Engineering a nanobody against bacterial thioredoxin

The target was a bacterial thioredoxin: MSVEKLTAESFEKEVLLSDKPVLIDFFATWCGPCKMLAPVIDELAKEKTDIKVFKVDVDEQGELAGRFGVYSIPTIITFKDGKQYKKAVGYQPKAGLLKLVE

The starting nanobody, numbered sequentially along its chain, was: QVQLQESGGGLVQAGGSLRLSCTTSGFIFDEQRDSWFRQAPGEEREFVGAILGKTGRTDYADSVKGRFTISRDNAKNTFYLQMNSLKTEDTAVYYCARFDGPDSDGNQMVWGQGTQVTVSS

Co-folded model of the target and the binder:
């Protein structure tokens, strides 16, 4: 199952009201490093059933990306209890992604 | 390196209109989006809107929908922000931006130097 895309409309329900930690991959379809990260994100989503994993296309969701100051891609932002928890800029190996939700 | 330069800022009365231009130089990859952001004193930079290069699809922040329009003239390497029905809350430095080309770790947004828009009541 592929990682679901968020929109500004679904963000509150899926992220701010989530009772699980949430990991969000901010990407664009033309971004080489984002393409390299995508399978690592997919693997994490399959393995970690205790978190929610989403992606945001910054070309489709500019207001959402701007809200969180996403000025480099890929950028990973995590949330716990409806609050921003950690942020990492650039490509991350799986171990790095795991630290963002711990 | 892509370089961006804004122009067209100034003082305008509330209810008025203003058109900003962003001229790009260097090599242009026409599939990328071009964006406008703004920053009021003491606040974080806020997304205003964007236009996708290939499709021309536009996207706007809720606070400006229906009042602002983005367009592009690829022949002139220029894109525009038409601002209508301006409010004092629209007072800010306006920046144009786009992501840089490919890089080993990621792609980074490139910013213009900004142009001041002041809306008086």
């Amino acid at each position: 199952m592929s990682v679901e895309k968020l929109t500004a409309e679904s963000f509150e329900k899926e992220v701010l009201l989530s009772d699980k930690p949430v990991l969000i991959d901010f990407f664009a379809t033309w971004c080489g490093p984002c393409k390299m990260l995508a399978p690592v994100i997919d693997e994490l989503a399959k393995e970690k059933t205790d978190i929610k994993v989403f992606k945001v296309d910054v070309d489709e969701q500019g207001e959402l990306a701007g809200r969180f100051g996403v000025y480099s891609i890929p950028t990973i932002i995590t949330f716990k209890d409806g609050k921003q928890y950690k942020k990492a800029v650039g490509y991350q190996p799986k171990a790095g992604l795991l630290k963002l939700v711990e | 390196q892509v370089q961006l330069q804004e122009s067209g800022g100034g003082l305008v009365q509330a209810g008025g209109s203003l058109r900003l231009s962003c001229t790009t130089s260097g090599f242009i990859f026409d599939e990328q989006r071009d964006s406008w952001f703004r920053q009021a004193p003491g606040e974080e930079r806020e997304f205003v809107g964007a236009i996708l290069g290939k499709t021309g699809r536009t996207d706007y922040a809720d606070s400006v929908k229906g009042r602002f329009t983005i367009s592009r003239d690829n022949a002139k390497n220029t894109f525009y922000l038409q601002m209508n029905s301006l409010k004092t809350e629209d007072t800010a430095v306006y920046y144009c931006a786009r992501f840089d080309g490919p890089d080993s770790d990621g792609n980074q947004m490139v910013w213009g130097q900004g142009t001041q828009v002041t809306v008086s009541s």

All structures and binding outcomes described here came from computation, and none from experiment.

The first variant changed the nanobody's glutamine 32 to valine in CDR1 and glutamine 108 to serine in CDR3. Predicted binding was reduced. Both substitutions shortened a polar side chain, but neither this variant nor the starting design could be placed reliably on the target, so no contact explained the loss. The starting design remained the template, the best sequence so far and the basis for the next variant.

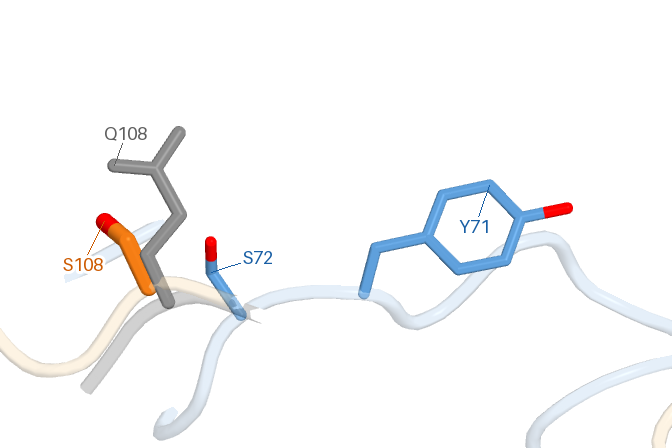
Glutamine 108 to serine near target Tyr71 and Ser72, with the old side chain in gray, the new one in orange and target residues in blue. The close-ups each come from a single predicted structure, whose polar contacts are dashed; the description keeps to bonds found in a majority of the models.

Changing arginine 57 to tyrosine in CDR2 reduced predicted binding. A positive charge gave way to an aromatic ring, but the nanobody's position on the target stayed uncertain, and the substitution was dropped.

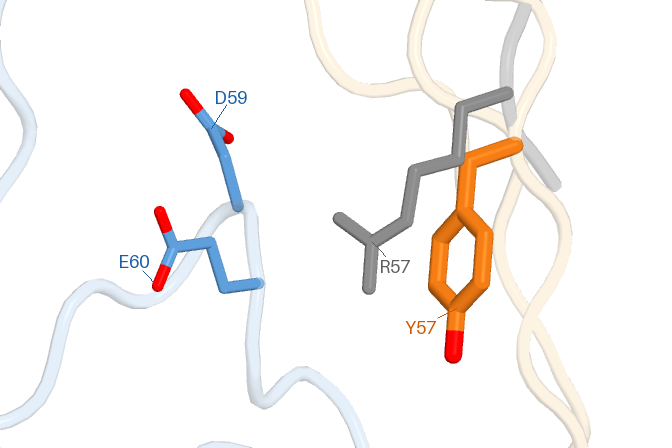
Arginine 57 to tyrosine, with target Asp59 and Glu60.

Next came phenylalanine 99 to valine in CDR3, for which predicted binding was also reduced. The side chain remained hydrophobic while becoming smaller and branched near the backbone. Without a dependable model of the complex, the cause could not be traced.

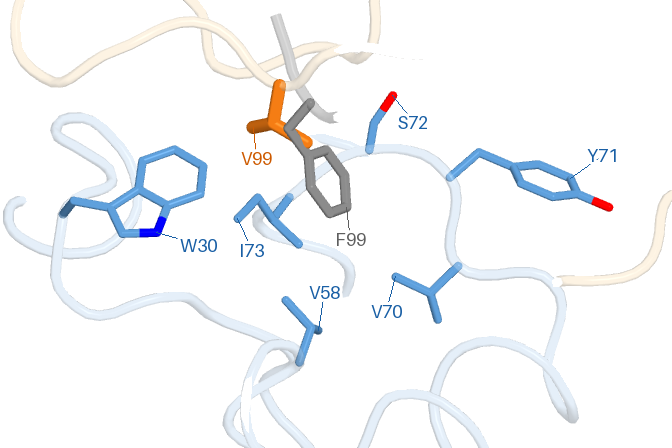
Phenylalanine 99 to valine, with target Trp30, Val58 and Val70 through Ile73.

The substitution of arginine 33 to leucine in CDR1 reduced predicted binding. It removed a charge and a group able to donate hydrogen bonds, although no target partner could yet be assigned to either side chain. The template kept Arg33.

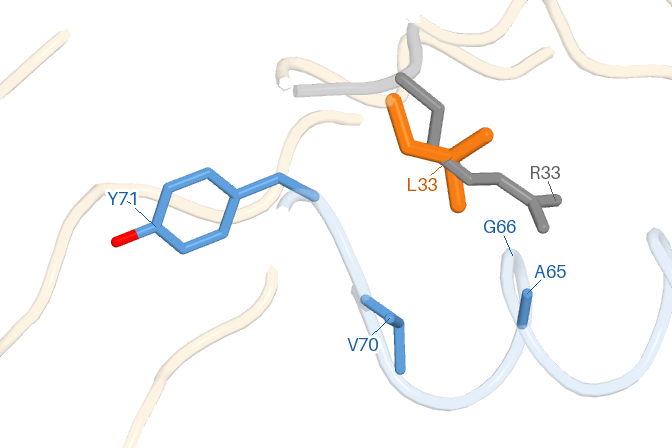
Arginine 33 to leucine near target Ala65, Gly66, Val70 and Tyr71, with the old nanobody overlaid on the new pose.

When the nanobody's aspartate 59 was changed to tyrosine in CDR2, predicted binding was reduced. Exchanging a small acid for a large ring left the binding mode unresolved, and the aspartate was retained.

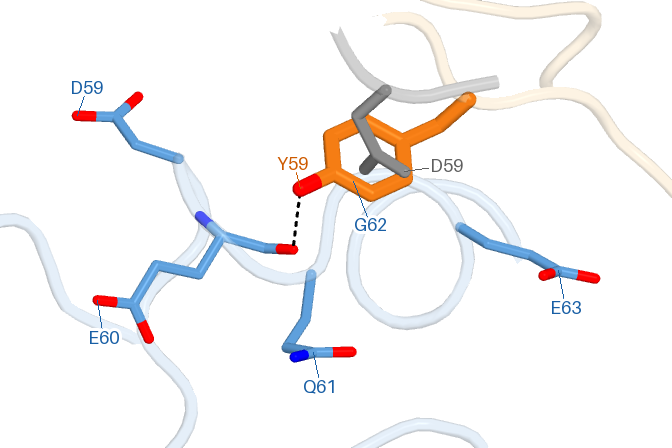
Nanobody aspartate 59 to tyrosine, with target Asp59 through Glu63.

A double variant in CDR3 combined phenylalanine 99 to valine with serine 104 to phenylalanine. It too showed reduced predicted binding. Removing a ring from one part of the loop and adding one at another produced no well-defined interface.

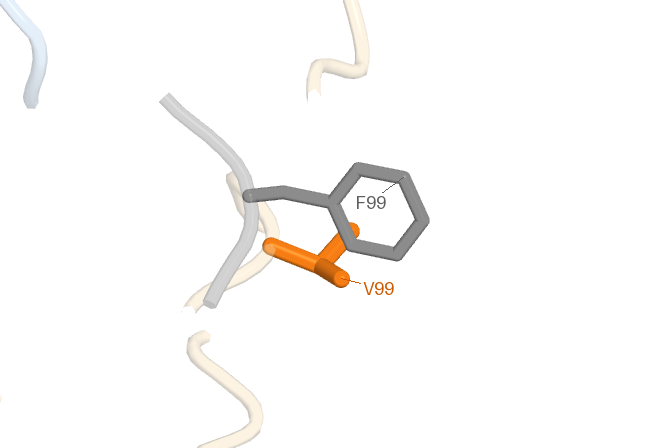
Phenylalanine 99 to valine, with the old nanobody overlaid on the new pose and no target residue near enough to draw.

Pairing arginine 33 to valine in CDR1 with aspartate 100 to serine in CDR3 reduced predicted binding. A positive and a negative charge were removed together, and with the complex still uncertain, their effects could not be separated.

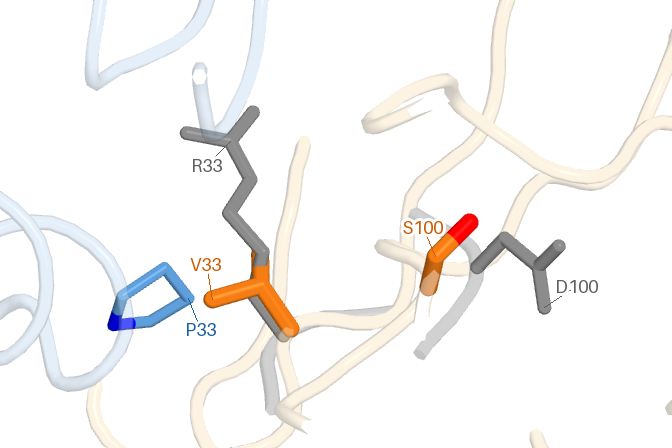
Arginine 33 to valine and aspartate 100 to serine, with target Pro33 and the old nanobody overlaid on the new pose.

With phenylalanine 99 changed to lysine, predicted binding was reduced. Like valine, the flexible, charged lysine fared worse than the ring at this CDR3 position, and again no trustworthy contacts showed why. The starting design was still the template.

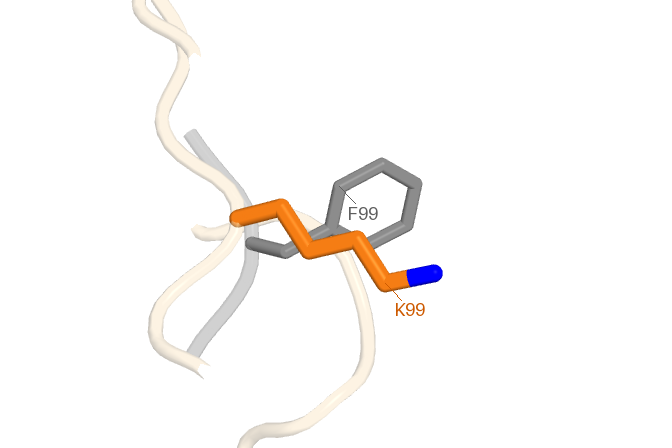
Phenylalanine 99 to lysine, with the old nanobody overlaid on the new pose and no target residue within drawing range.

The next variant changed leucine 52 to arginine in CDR2, and predicted binding was improved. The nanobody now took up a defined position, with Arg52 lying against target Asp59. A long, positive side chain plausibly suited this acidic spot better than leucine had, although no salt bridge was evident at this stage. In the same model, CDR3 lay along target Tyr71 to Ile73. This variant became the template.

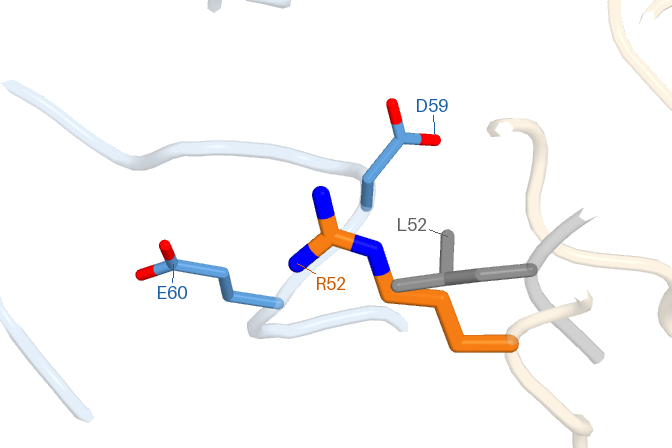
Leucine 52 to arginine, with target Asp59 and Glu60.

Changing proline 102 to tryptophan and methionine 109 to alanine, both in CDR3, greatly reduced predicted binding. In the template, Pro102 grazed target Trp30, while Met109 rested against target Tyr71 and shared a backbone hydrogen bond with it. The variant no longer docked in a reliable way. Alanine may have offered the tyrosine too little surface, or replacing the rigid proline with a bulky ring may have disturbed the loop. Neither substitution was kept.

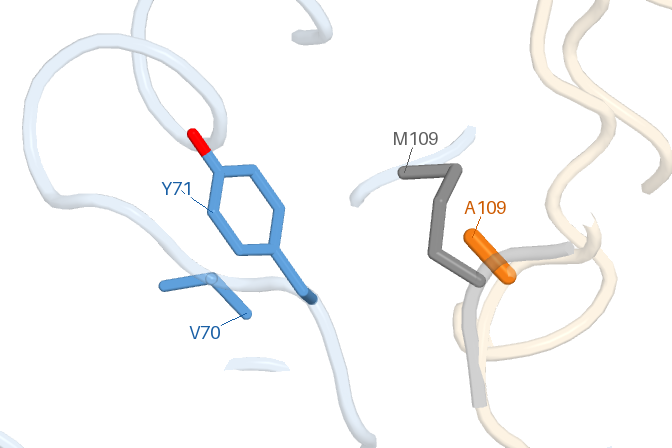
Methionine 109 to alanine near target Val70 and Tyr71, with the variant overlaid on the template's pose.

For glycine 101 to tryptophan in CDR3, predicted binding was greatly reduced. Gly101 had made only glancing contact with target Trp30, yet replacing it left the whole complex uncertain. Glycine fits tight spaces and permits unusual backbone angles, so the loop may have been unable to accommodate a large side chain here.

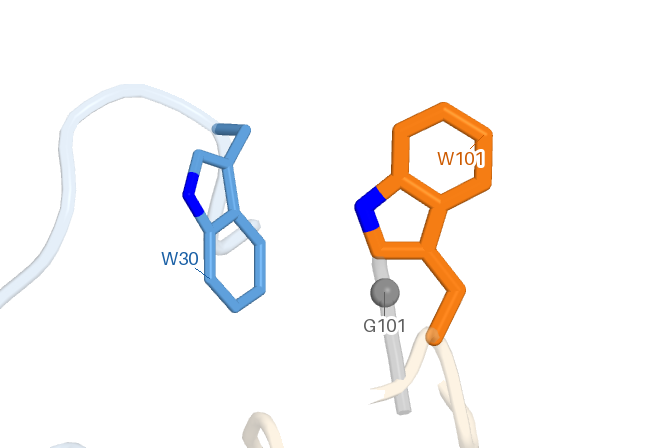
Glycine 101 to tryptophan near target Trp30, with the variant overlaid on the template's pose.

In CDR1, changing phenylalanine 29 to methionine reduced predicted binding. Phe29 had leaned on target Trp30, whereas methionine found no lasting contact. A new hydrogen bond from nanobody Gln108 to target Ser72 apparently did not make up for the lost aromatic packing, and the template kept Phe29.

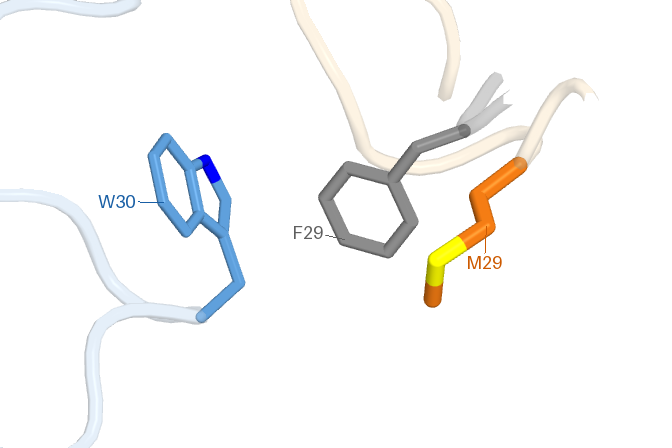
Phenylalanine 29 to methionine, with target Trp30.

Another CDR3 variant joined glycine 101 to methionine with methionine 109 to glutamate. Predicted binding was greatly reduced. The template's contacts from these positions to target Trp30 and Tyr71 gave way to a poorly defined complex. Bulk at position 101 and a charge against the tyrosine ring were both plausible causes, consistent with the earlier substitutions at these sites, but this pair could not distinguish between them.

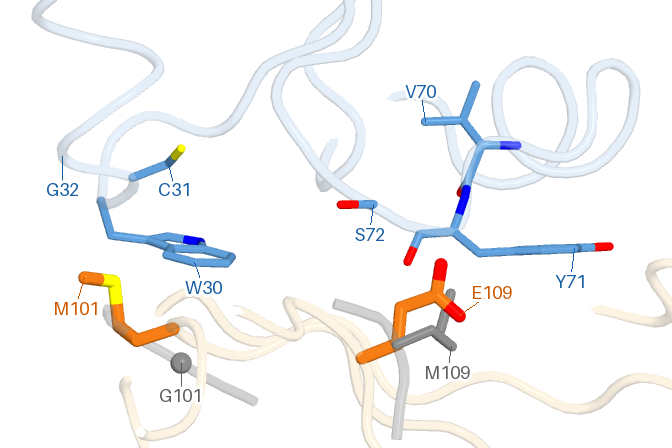
Glycine 101 to methionine and methionine 109 to glutamate near target Trp30 and Tyr71, with the variant overlaid on the template's pose.

Changing glycine 106 to leucine and asparagine 107 to tyrosine, neighbors in CDR3, greatly improved predicted binding. Gly106 had only brushed target Pro33, Ile73 and Pro74, whereas leucine settled against target Gly90, where the lack of a side chain allows a close approach. Asn107 had contacted target Trp30 and Ile73. Tyrosine kept both contacts and the hydrogen bond between its backbone and that of Ile73, lost a backbone hydrogen bond to target Ser72, and extended its reach to target Cys31 and Pro33. The larger side chains probably covered this mostly nonpolar surface more fully, although neither was tested alone.

The interface also shifted elsewhere. Nanobody Arg33 gained a salt bridge with target Asp59, and framework residues Ala61 and Asp62 met target Glu63 through packing and a backbone hydrogen bond, respectively. Nanobody Phe29 lost its contact with target Trp30. Leu106 and Tyr107 joined Arg52 in the template.

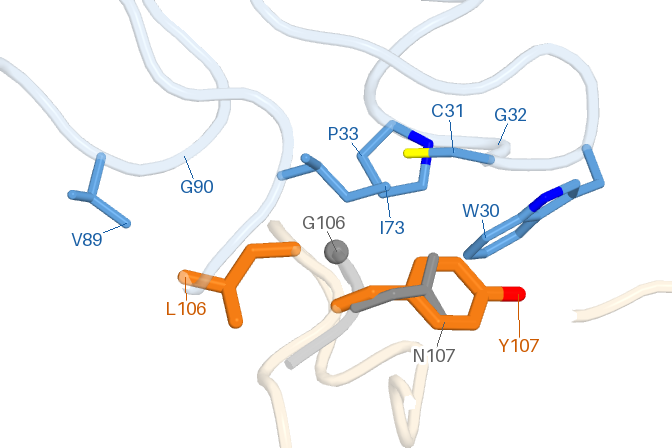
Glycine 106 to leucine and asparagine 107 to tyrosine, with target Trp30 through Pro33, Ile73, Val89 and Gly90.

With the nanobody's arginine 33 changed to lysine in CDR1 and its aspartate 59 to serine in CDR2, predicted binding was essentially unchanged. Lysine preserved the hydrogen bond to the backbone of target Val58 and the packing against target Asp59, but not the salt bridge. Serine lost the aspartate's hydrogen bond to the backbone of target Gly62. These polar links may have contributed little overall, as is common where water competes for them. The template was retained.

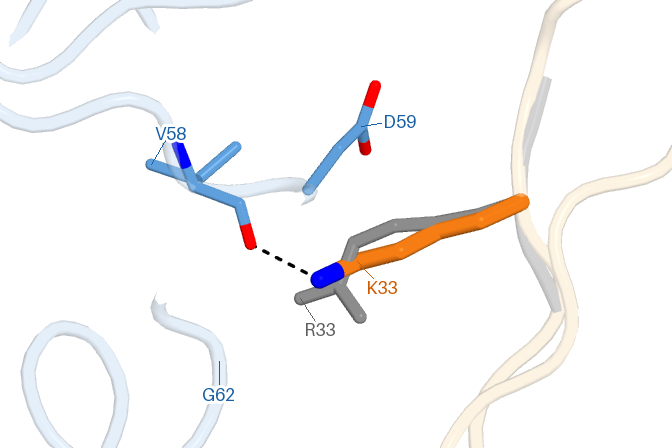
Arginine 33 to lysine, with target Val58, Asp59 and Gly62.

Combining glutamine 32 to glycine in CDR1 with leucine 106 to isoleucine in CDR3 also left predicted binding about the same. Glycine gave up most of the glutamine's contact with target Trp30, and isoleucine lay against target Val89 instead of Gly90. Nanobody Arg33 gained a hydrogen bond to the backbone of target Asp59, while nanobody Pro102 lost its packing against target Pro33 and nanobody Asp105 its backbone hydrogen bond with target Tyr91. These changes may have been minor or may have offset one another. Neither substitution was carried forward.

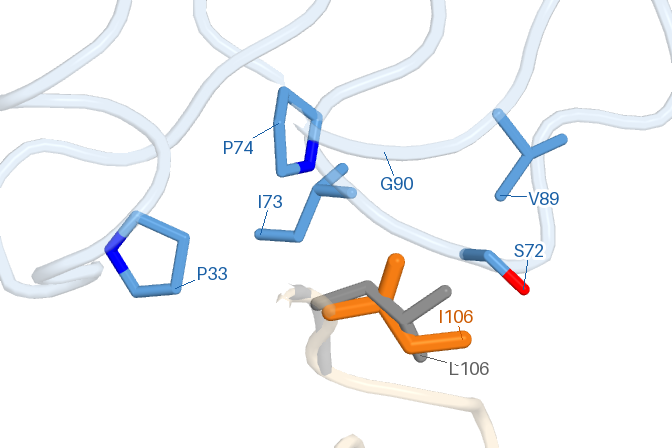
Leucine 106 to isoleucine, with target Pro33, Ile73, Pro74, Val89 and Gly90.

The next variant changed phenylalanine 99 to leucine and methionine 109 to tyrosine, at opposite ends of CDR3. Predicted binding was improved. Phe99 had touched target Trp30, Tyr71, Ser72 and Ile73, and the smaller leucine kept only Trp30 and Ile73. Tyr109 preserved the methionine's backbone hydrogen bond and packing with target Tyr71. Meanwhile, nanobody Arg33 came to rest against target Val58, and nanobody Arg52 moved its packing from target Asp59 to Trp30. A ring at position 109 may have matched the target tyrosine better, or leucine may have let its neighbors settle more closely, but the gain could only be assigned to the pair. Both entered the template.

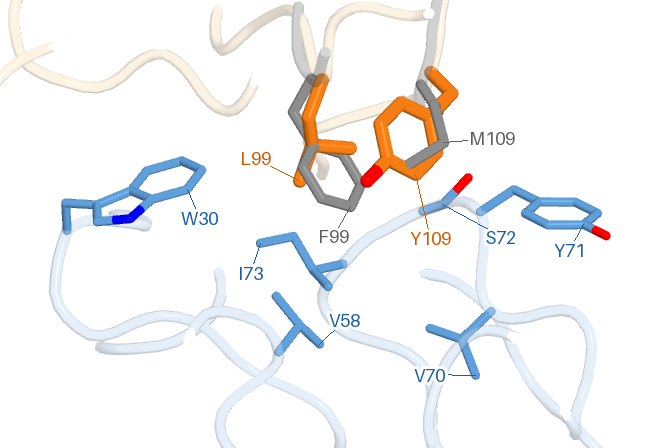
Phenylalanine 99 to leucine and methionine 109 to tyrosine, with target Trp30, Val58 and Val70 through Ile73.

Changing leucine 99 to arginine together with leucine 106 to isoleucine greatly reduced predicted binding. Arg99 still contacted target Trp30 and Ile73, and even added hydrogen bonds to the backbone of target Val70 and Tyr71. Ile106 again shifted from target Gly90 to Val89. Nanobody Arg33 lost its packing against target Val58, and that of nanobody Arg52 returned from target Trp30 to Asp59. Because Ile106 had been tolerated in an earlier pair, arginine was the likelier cause: its new hydrogen bonds may not have repaid the cost of placing a charge among nonpolar side chains. The variant was set aside.

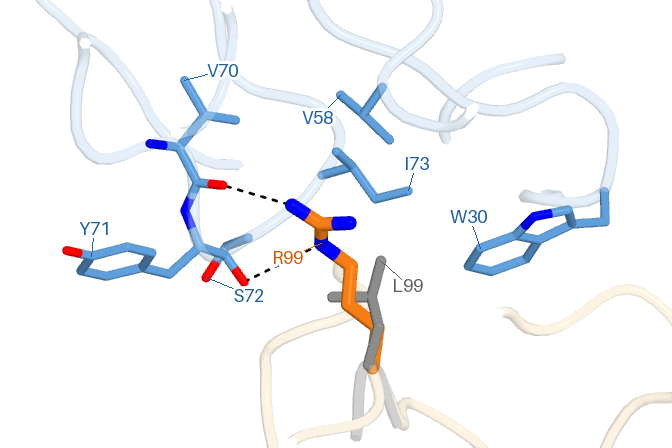
Leucine 99 to arginine, with target Trp30, Val58 and Val70 through Ile73.

When arginine 52 to lysine in CDR2 was combined with leucine 106 to isoleucine in CDR3, predicted binding was reduced. Arg52 had both formed a salt bridge with target Asp59 and lain against target Trp30. Lysine kept the salt bridge but packed against the aspartate instead, suggesting that arginine's flat guanidinium group offered something beyond charge. However, Ile106 also traded the leucine's packing against target Gly90 for faint contacts around that site, and nanobody Arg33 lost its packing against target Val58, so either substitution could have been responsible. Neither was kept.

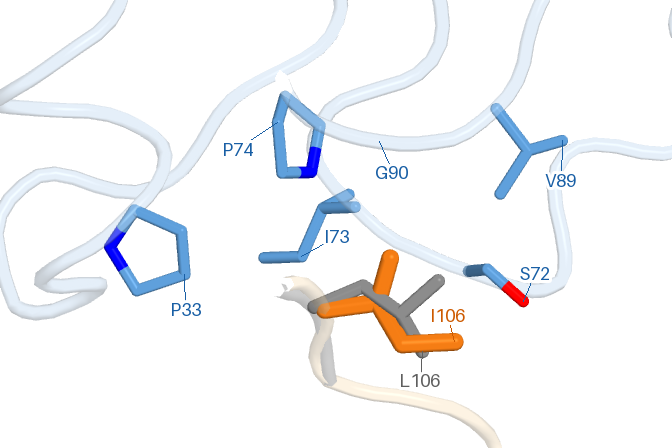
Leucine 106 to isoleucine, with target Pro33, Ser72 through Pro74, Val89 and Gly90.

The best design overall carried leucine 52 to arginine, phenylalanine 99 to leucine, glycine 106 to leucine, asparagine 107 to tyrosine and methionine 109 to tyrosine. Its predicted binding was greatly improved over the starting design, and its interface was modelled with confidence. Its sequence was: QVQLQESGGGLVQAGGSLRLSCTTSGFIFDEQRDSWFRQAPGEEREFVGAIRGKTGRTDYADSVKGRFTISRDNAKNTFYLQMNSLKTEDTAVYYCARLDGPDSDLYQYVWGQGTQVTVSS

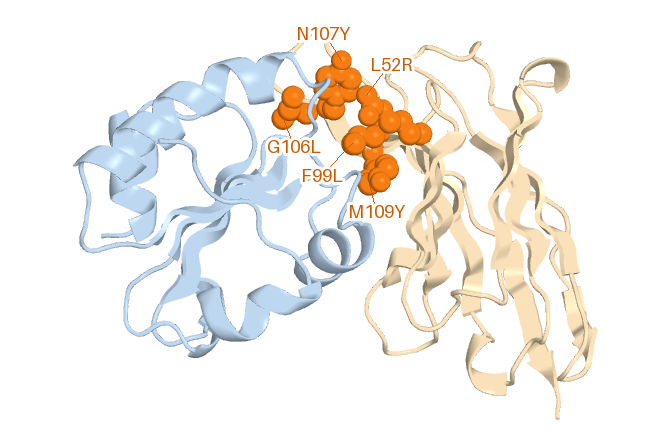
The whole final complex, with the target in pale blue, the nanobody in pale orange and side chains that differ from the start as orange spheres.

Taken together, the predictions favored a binder that covered the nonpolar surface around thioredoxin's Trp30 and Ile73 with hydrophobic and aromatic side chains. In CDR3, this meant leucine at 99 and tyrosine at 107 against those two residues, leucine at 106 against target Gly90, and tyrosine at 109 against target Tyr71, which framework Phe37 and Trp111 also contacted. Backbone hydrogen bonds from positions 107 and 109 aligned the loop with target Ile73 and Tyr71. Beside this patch, the predictions favored positive side chains facing target Asp59: arginine at 52, which also reached target Trp30, and arginine at 33, where lysine appeared tolerable. They disfavored valine or a positive charge at 99 and tryptophan at 101, as well as leucine at 33 and tyrosine at 57 or 59 in the starting design. Less certainly, because the evidence came only from paired substitutions, they also weighed against valine at 33, lysine at 52, methionine at 101, tryptophan at 102, and a small or acidic side chain at 109.